Side-chain choices for a minibinder against a DUF3891 family protein

How should a binder meet a surface where aromatic rings, charged side chains and open backbone groups lie side by side? Covering a ring hides it from water, but covering a polar group costs energy unless it finds a new partner. This loop-rich site on a DUF3891 family protein from Thermoactinomycetaceae poses that problem to an 85-residue helical minibinder. All structures and binding effects here are computed estimates that await experimental testing.

Target sequence: MIVRKRGNYFILIKQHDHALIAGEMAAHIDEPVQPLAKTQFAISHHDIGWEELDRSVLWDEKNNCPVSFYDYPLLPKLEAYTRGISKVVANDHYAGFLCSKHYASFFTNETDPACRRFREQELARQNQLREYFTETEEENIARNFRLLQFFDQLSLFVCFNEPGENTFPLYKDGIFYQGKRYEWIWEGKDRLRLSPNLFKQSYSIEIPYQMVDSYRRLVGSQTYTLHVMV

Starting binder: GVSRKEVVERIRKIARAKQAGRPFPEIRELIADLFRAVGAPPSDAFPYLQIVFSPPALVKNEEKFVEQVLRRMVGKGFLPPEFAQ

Backbone model:
């Protein structure tokens, strides 16, 4: 889960909901994407392997807070990645390849045996999946992978920051894509623009979240809306 | 350029903060500072380095933690290859 602290409460956003938001953003991009439908599916489903883990909240007993996805135990994460990639592959080989490439990119020069096995397993899967690709699919692998990375980060920005804020340390300096720096700019608490703009029209995103208190009780489930303006 | 000594010192700060159980907002600021110091966008760091910082056994061994973070940063092109030797 993505975790924010809000006073005496925690805001929890599921990884798959974040991925669906990334896919919604990607659907409005003002540039050609080939293959379009398969690449959008990869973006929307790149975190589907988290669905089982995010059905419950793992607690850090020492700090009495939920464990976010980046601090989640390694072995369950690797298992979730493998299952998530397999689910996407079962739907579409190209989308599954992009998701595999995304997760495998986390594990470069690994000394941990489990991380190395995961990387080797996914590189082998990628090689097998490529045998099915059209020439257009093959030519656009690198570009479509960068699109997945970019929309992943654009969505993480809106999930990690309270509406109207730019306080999350890793995104305060912007998000880079194709050698350009992109910034989310708030217009109040419910509107934002991407600068420079990449979208062909204005649209809305809905962010489902749960609230839990310091006694680990579910105190609410809500959705808030953000308006992306061109 | 940033020196290897400065990079290693910043990574040690992160290891010690995690070992001490410091709040995640504080650890995230230290990671952002590391990436600024090497001239890399902090936005590029988060998905990849957080996995390295998760294993408790790796954090307990500061020298192994430094080695693993350096190897990953070199592998991602944020640092010259000689930093991982």
């Amino acid at each position: 889960m993505i975790v924010r602290k809000r006073g005496n409460y925690f805001i929890l956003i599921k990884q798959h909901d974040h991925a669906l938001i990334a896919g919604e953003m990607a659907a409005h991009i003002d540039e050609p994407v080939q293959p379009l439908a398969k690449t959008q599916f990869a973006i929307s489903h790149h975190d589907i392997g988290w669905e089982e883990l995010d059905r419950s909240v793992l607690w850090d007993e020492k700090n009495n807070c939920p464990v976010s996805f980046y601090d989640y135990p390694l072995l369950p994460k690797l298992e979730a990645y493998t299952r998530g990639i397999s689910k996407v592959v079962a739907n579409d080989h190209y989308a599954g390849f992009l998701c595999s490439k995304h997760y495998a990119s986390f594990f470069t020069n690994e000394t941990d045996p489990a991380c190395r096995r995961f990387r080797e397993q996914e590189l082998a899967r990628q090689n097998q999946l490529r045998e099915y690709f059209t020439e257009t699919e093959e030519e656009n692998i690198a570009r479509n992978f960068r699109l997945l990375q970019f929309f992943d980060q654009l969505s993480l920005f809106v999930c990690f920051n309270e509406p109207g804020e730019n306080t999350f340390p890793l995104y305060k300096d912007g998000i880079f894509y194709q050698g350009k720096r992109y910034e989310w700019i708030w217009e109040g608490k419910d509107r934002l623009r991407l600068s420079p703009n990449l979208f062909k029209q204005s649209y809305s995103i809905e962010i489902p979240y749960q609230m839990v208190d310091s006694y680990r009780r579910l105190v609410g489930s809500q959705t808030y809306t953000l308006h992306v303006m061109v | 350029g940033v020196s290897r000594k400065e990079v290693v010192e910043r990574i040690r700060k992160i290891a010690r903060a995690k070992q001490a159980g410091r709040p995640f907002p504080e650890i995230r600021e230290l990671i952002a500072d590391l990436f600024r110091a090497v001239g890399a966008p902090p936005s590029d760091a988060f998905p990849y380095l957080q996995i390295v910082f998760s294993p408790p056994a790796l954090v307990k061994n500061e020298e192994k933690f430094v080695e693993q973070v350096l190897r990953r940063m070199v592998g991602k092109g944020f640092l010259p290859p000689e930093f991982a030797q």

Mutations are always in the binder, and a mutant's changes carry forward only if it becomes the best design so far.

Problem: R28F changes Arg28 in helix 2, which hydrogen-bonds to target Tyr70 and lies against Tyr70, Phe168 and Pro169. R72K changes Arg72 in helix 5, which pairs with target Glu110. Is predicted binding better or worse than at the start?

Solution: Far better, making this the best design so far. Phe28 covers the same target patch, plausibly suiting its rings better than a charge does. Lys72 keeps the salt bridge and adds a hydrogen bond to the backbone of target Phe106. Neither mutation can take sole credit.

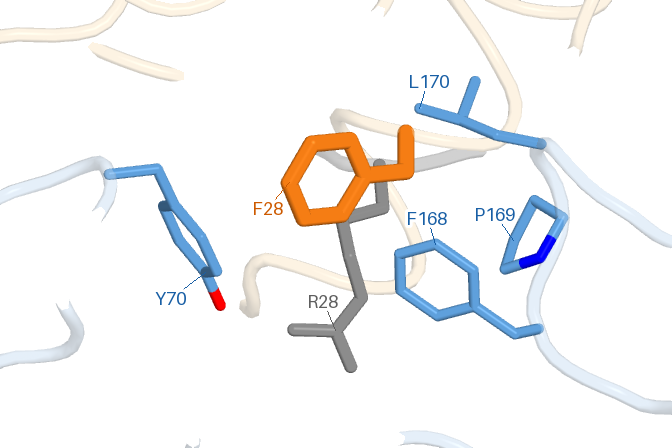
R28F beside target Tyr70, Phe168 and Pro169, with the old side chain gray, the new one orange and target residues blue. Dashes in these pictures mark polar contacts in a single prediction; the discussion ignores those that don't recur across predictions.

Problem: P47A replaces a helix 3 proline that grazes target Ser105 and Phe106, and Q68F replaces a helix 5 glutamine hydrogen-bonded to target Thr111. Claim: this mutant is predicted to outbind the best design so far. Agree or disagree?

Solution: Disagree; it is about equal. Ala47 stays marginal, while Phe68 rests against target Glu110, perhaps offsetting the lost bond.

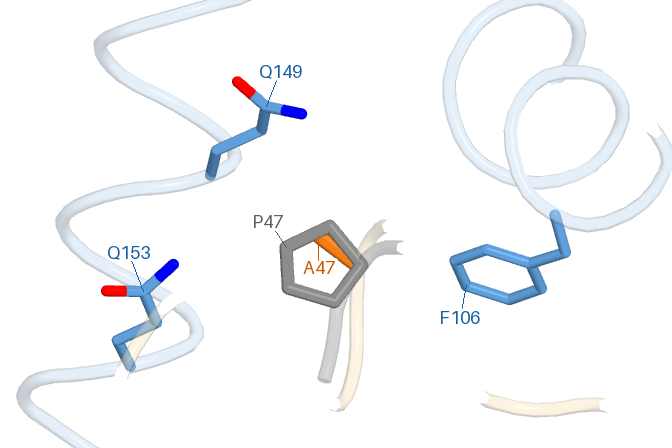
P47A with target Phe106, Gln149 and Gln153.

Problem: F24K replaces a helix 2 ring lying against target Tyr70 and Asp71. P55R replaces a loop proline with no lasting target contact. Is the mutant worth synthesizing for tighter binding?

Solution: Likely yes; predicted binding improves, and it becomes the best design so far. Lys24 still touches target Tyr70 and forms a salt bridge with Asp71. Arg55 pairs with target Glu110 and touches Asp112. Either positive charge may help by complementing these acidic loops.

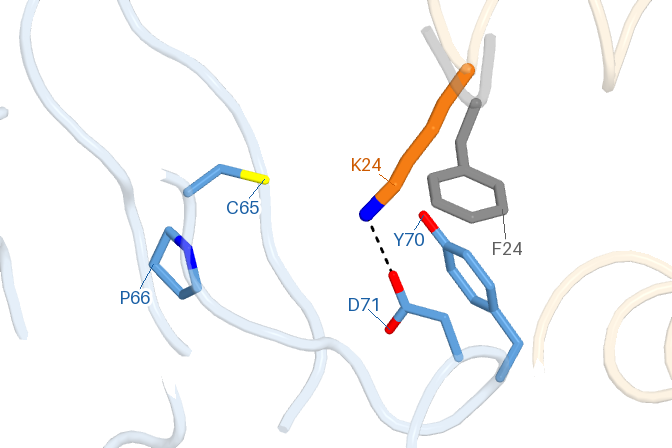
F24K with target Tyr70 and Asp71.

Problem: S54D changes Ser54 in helix 3, which hydrogen-bonds to target Lys77 and the backbone of Tyr70 and Tyr72. R55E reverses the charge beside target Glu110 and Asp112. Would one anticipate weaker binding?

Solution: Yes, weaker binding is predicted. Asp54 touches target Pro73 and Leu74, bonding to the Leu74 backbone instead, and Glu55 sits near the like charge of target Asp112. Repulsion and the loss of the serine's bonds could both contribute.

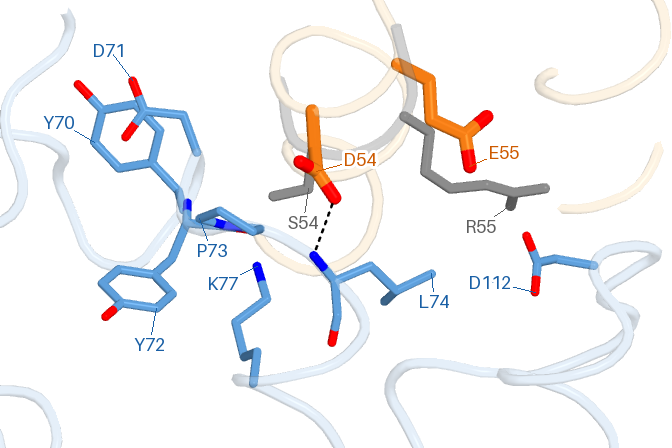
S54D and R55E with target Tyr70, Leu74, Lys77 and Asp112.

Problem: D44T alters a helix 3 aspartate that skims target Gln153, and R55M removes the arginine paired with target Glu110. Is this a predicted improvement or a regression?

Solution: Neither; it performs on par. Thr44 remains peripheral, and Met55 lies against target Leu74 and Asp112. The salt bridge appears replaceable, possibly by nonpolar contact.

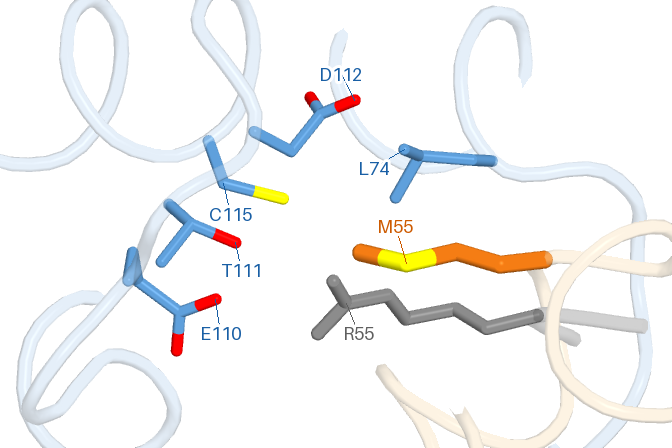
R55M with target Leu74, Glu110 and Asp112.

Problem: Q50I changes Gln50 in helix 3, which hydrogen-bonds to target Lys77 and touches Phe107. Claim: modelled binding improves. Agree or disagree?

Solution: Disagree; it is about equal. Ile50 contacts target Phe106 and Phe107, apparently an even trade of a hydrogen bond for hydrophobic contact.

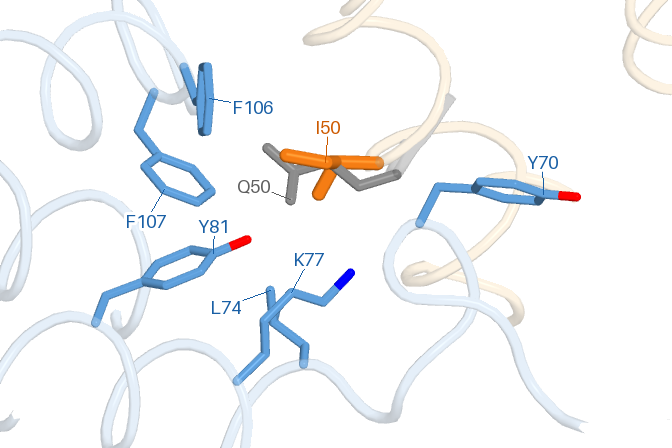
Q50I with target Lys77, Phe106 and Phe107.

Problem: F53R replaces a helix 3 ring resting on target Tyr70 and Asp71. Is it worth making for tighter binding?

Solution: No, it is predicted to bind worse. Arg53 only brushes target Tyr70, and binder Ser54 loses its bond to that residue's backbone. The ring probably supplies packing that a flexible, charged chain cannot.

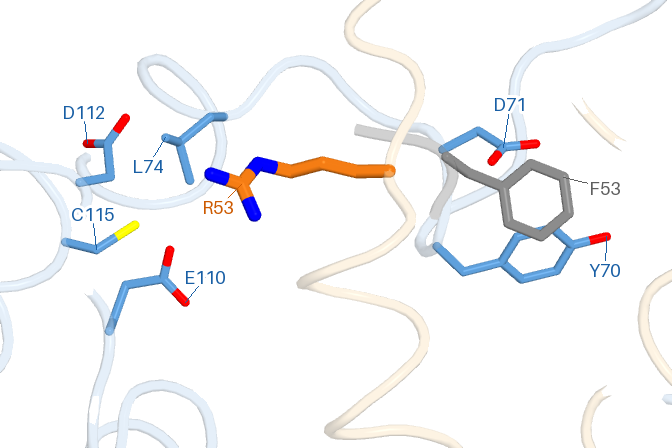
F53R with target Tyr70 and Asp71.

Problem: F28Y adds a hydroxyl to the ring on target Tyr70, Phe168 and Pro169. F46I shrinks Phe46 in helix 3, nestled among target Phe69, Leu156, Phe160, Phe168, Leu170 and Tyr171. Would one expect weaker binding?

Solution: Yes, weaker binding is expected. Tyr28 keeps the same partners, but Ile46 reaches only target Tyr70, Leu170 and Tyr171. Poorer filling of this hydrophobic pocket is a likely cause, though the hydroxyl may also carry a cost.

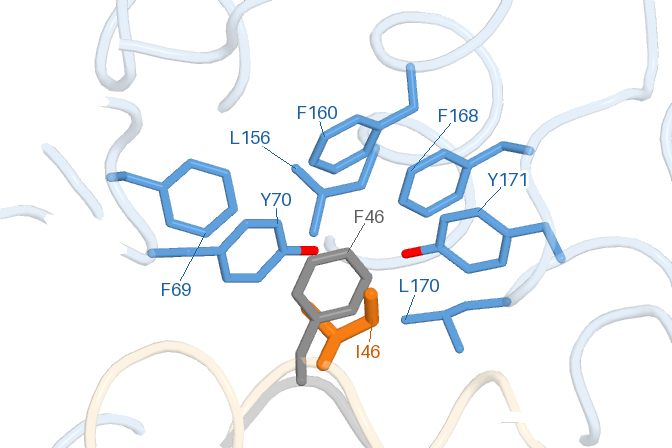
F46I with target Phe69, Leu156, Phe160, Leu170 and Tyr171.

Problem: Q50M puts methionine in place of the glutamine that meets target Lys77 and Phe107. Does computed binding improve or regress?

Solution: Neither. Met50 gives up the hydrogen bond and settles against target Tyr70 and Phe106. As with isoleucine, nonpolar contact seems to compensate.

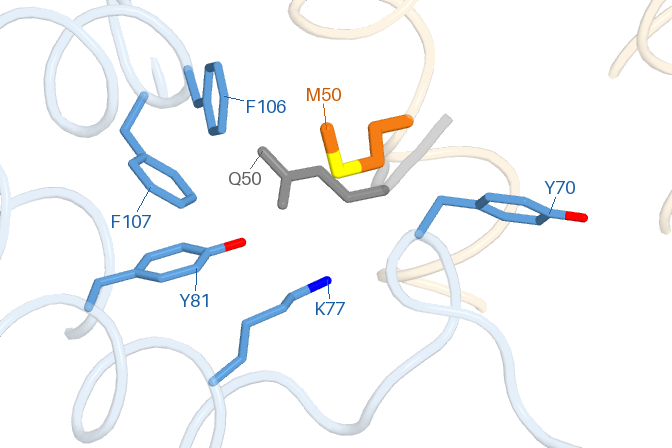
Q50M with target Tyr70, Lys77, Phe106 and Phe107.

Problem: I51K changes a helix 3 isoleucine that scarcely reaches target Glu110, and F53L removes the ring on target Tyr70 and Asp71. Claim: the mutant is a better predicted binder. Agree or disagree?

Solution: Disagree; it is predicted to bind far worse. Lys51 pairs with target Glu110 and touches Phe107 and Cys115, but Leu53 has no stable contact, and binder Leu49 leaves target Tyr70 and Leu170. Losing the ring plausibly loosens this stretch, although Lys51 may share the blame.

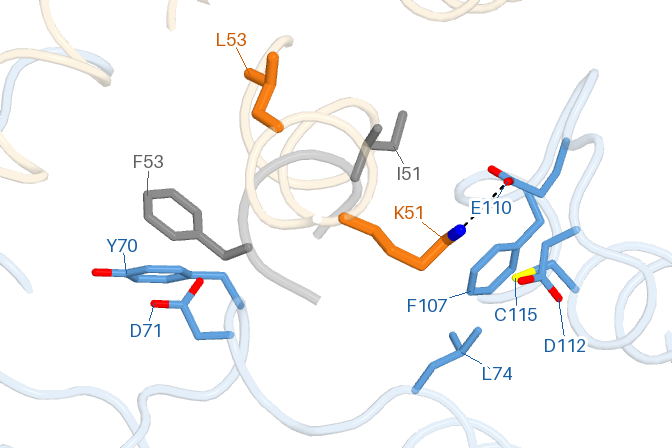
I51K and F53L with target Tyr70, Asp71, Phe107 and Glu110.

Problem: L49M changes a helix 3 leucine touching target Tyr70 and Leu170, while F53R replaces the ring on target Tyr70 and Asp71. Is this pair worth synthesizing?

Solution: No, modelled binding is weaker. Met49 retains only target Tyr70, and Arg53 forms a salt bridge with target Asp71. Even with a charge partner, arginine seems a poor substitute for the ring.

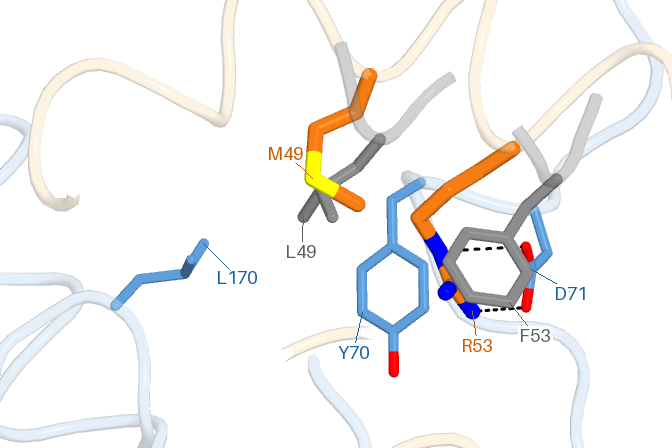
L49M and F53R with target Tyr70, Asp71 and Leu170.

Problem: K76D reverses the charge of a helix 5 lysine in glancing contact with target Ser105 and Thr108. Would one anticipate weaker binding?

Solution: No; better binding is predicted, and this becomes the best design so far. Asp76 sits against target Thr108 and hydrogen-bonds to it, while binder Gln50 and Arg71 gain bonds to the backbone of target Phe106 and Asn109, respectively. A closer fit along this segment may explain the gain, even though binder Phe46 trades target Phe160, Phe168 and Leu170 for Phe106.

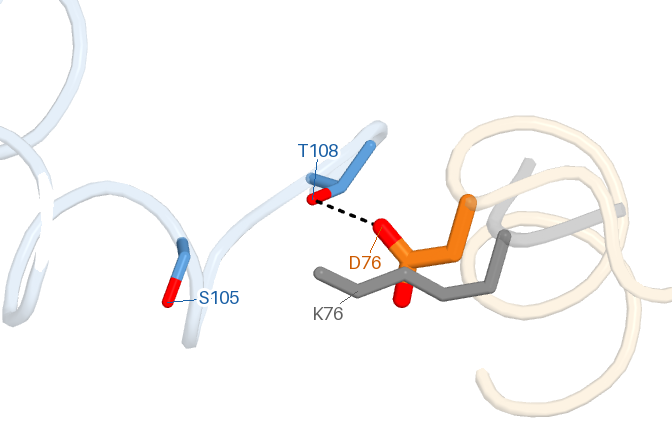
K76D with target Ser105 and Thr108.

Problem: K24Y replaces the lysine that touches target Tyr70 and pairs with Asp71. In predicted binding, is it an improvement or a regression?

Solution: Neither; it is on par. Tyr24 touches both target residues and hydrogen-bonds to Asp71, suggesting that a neutral donor can serve as well as a charge.

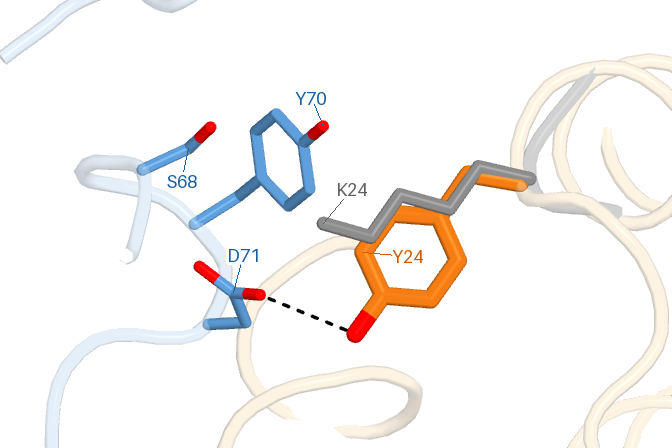
K24Y with target Ser68, Tyr70 and Asp71.

Problem: P41D changes a loop proline resting on target Phe176. K72R replaces the lysine bonded to target Thr108 and the backbone of Ser105 and Phe106. Claim: computed binding tightens. Agree or disagree?

Solution: Disagree; computed binding weakens. Asp41 keeps target Phe176 and gains a salt bridge with Arg181. Arg72 keeps the backbone bonds but loses the bond to target Thr108 and the packing against Phe106. Those losses, or a loop made floppier without proline, may be responsible.

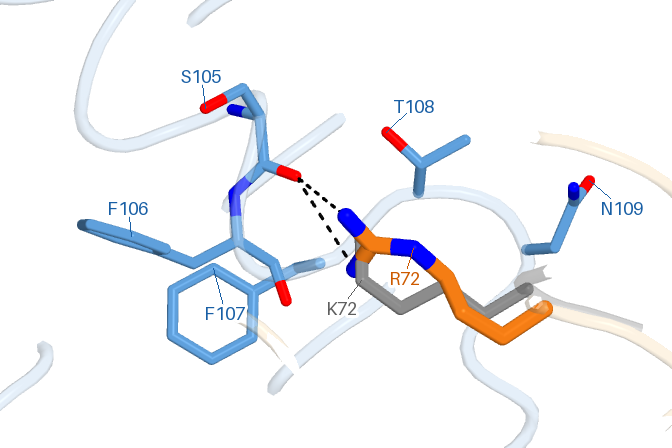
K72R with target Ser105, Phe106 and Thr108.

Problem: S43V changes Ser43 in helix 3, which bonds to target Gln153 and the Leu170 backbone and touches Tyr171 and Ile175. R71L changes Arg71 in helix 5, which bonds to target Asn109 and touches Thr111. Is the mutant worth making for tighter binding?

Solution: Probably not; predicted binding looks unchanged. Val43 and Leu71 keep their main-chain bonds to target Leu170 and Asn109, respectively, which may explain why the side chains can vary.

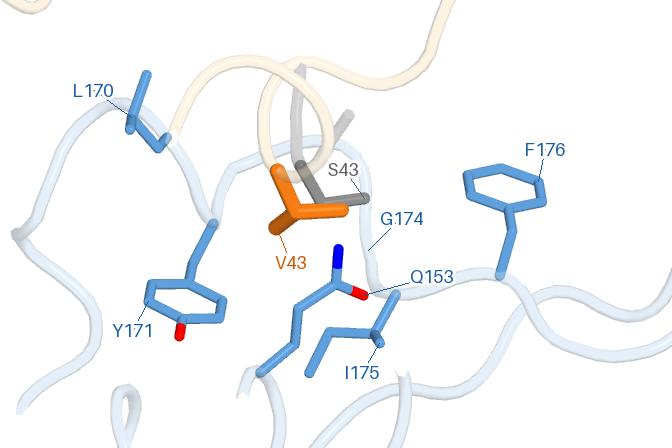
S43V with target Gln153, Leu170, Tyr171 and Ile175.

Problem: R36E reverses a helix 2 charge paired with target Asp173. F46L replaces the ring now touching target Phe69, Phe106 and Leu156. Would one expect weaker binding?

Solution: No, comparable binding is expected. Leu46 retains target Phe69 and Leu156, which Ile46 does not reach, and that may suffice. Glu36 faces the like charge of target Asp173; the contacts do not explain why this is tolerated.

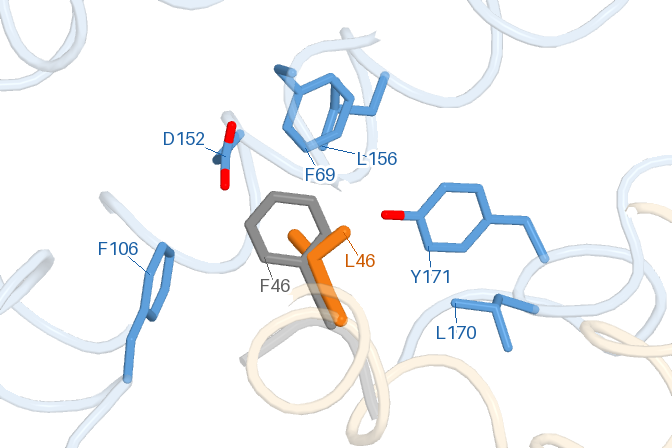
F46L with target Phe69, Phe106 and Leu156.

Problem: F28L replaces the ring on target Tyr70, Phe168, Pro169 and Leu170. E29G removes a helix 2 glutamate that touches target Pro169 and pairs with Lys172. Does modelled binding improve or regress?

Solution: Neither. Leu28 keeps those partners except target Tyr70, while Gly29 hardly reaches target Pro169. A smaller hydrophobic residue seems adequate, and the salt bridge dispensable.

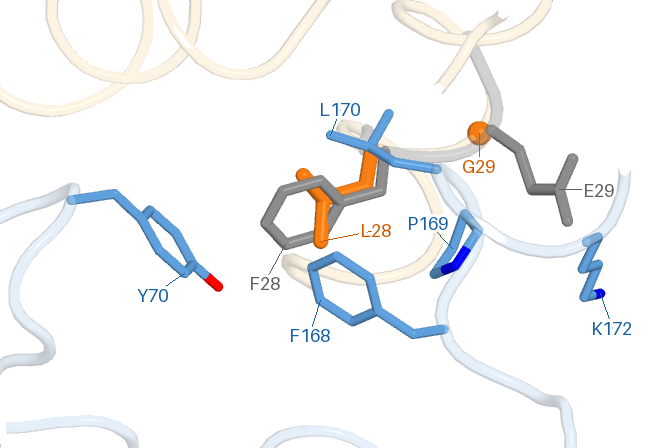
F28L and E29G with target Tyr70, Phe168, Pro169 and Lys172.

Problem: S43Q lengthens the serine beside target Gln153, Leu170, Tyr171 and Ile175. Claim: it is predicted to outbind the best design so far. Agree or disagree?

Solution: Disagree; it is about equal. Gln43 keeps those partners, touches target Phe176 and bonds to its backbone. The cost of ordering a longer side chain may cancel the gain.

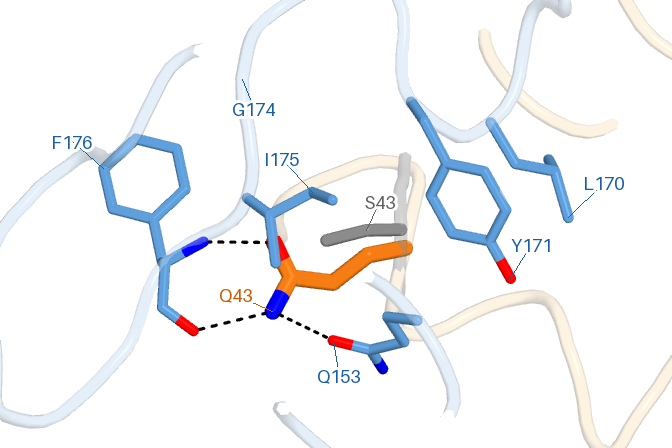
S43Q with target Gln153, Leu170, Tyr171 and Phe176.

The best design overall carries F24K, R28F, P55R, R72K and K76D, and is predicted to bind far better than the start.

Final binder: GVSRKEVVERIRKIARAKQAGRPKPEIFELIADLFRAVGAPPSDAFPYLQIVFSRPALVKNEEKFVEQVLRKMVGDGFLPPEFAQ

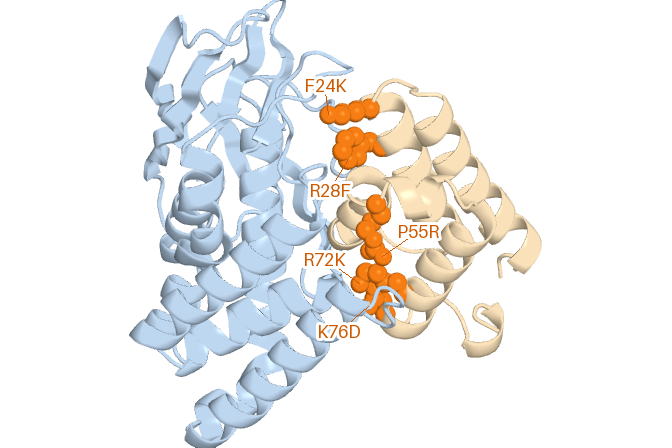
The final complex, with the target pale blue, the binder pale orange and side chains that differ from the start as orange spheres.

The predictions favor a hydrophobic center with well-matched polar edges. At the center, they favor phenylalanine at binder position 53 against target Tyr70, phenylalanine or leucine at 28 against target Phe168 and Pro169, and either of these at 46 against target Phe69 and Leu156. At the edges, they favor a hydrogen-bond donor at binder position 24 for target Asp71, serine at 54 for the nearby target backbone, arginine or methionine at 55, and Lys72 and Asp76 for target Thr108. Of the mutations kept, only K76D is tested alone.

Binder positions 43 and 50 accept polar or nonpolar side chains with little predicted change. The clearest thing to avoid is losing the Phe53 ring. The pairs S54D with R55E, F28Y with F46I, and P41D with K72R also weaken predicted binding, and a new salt bridge is no assurance of a better design.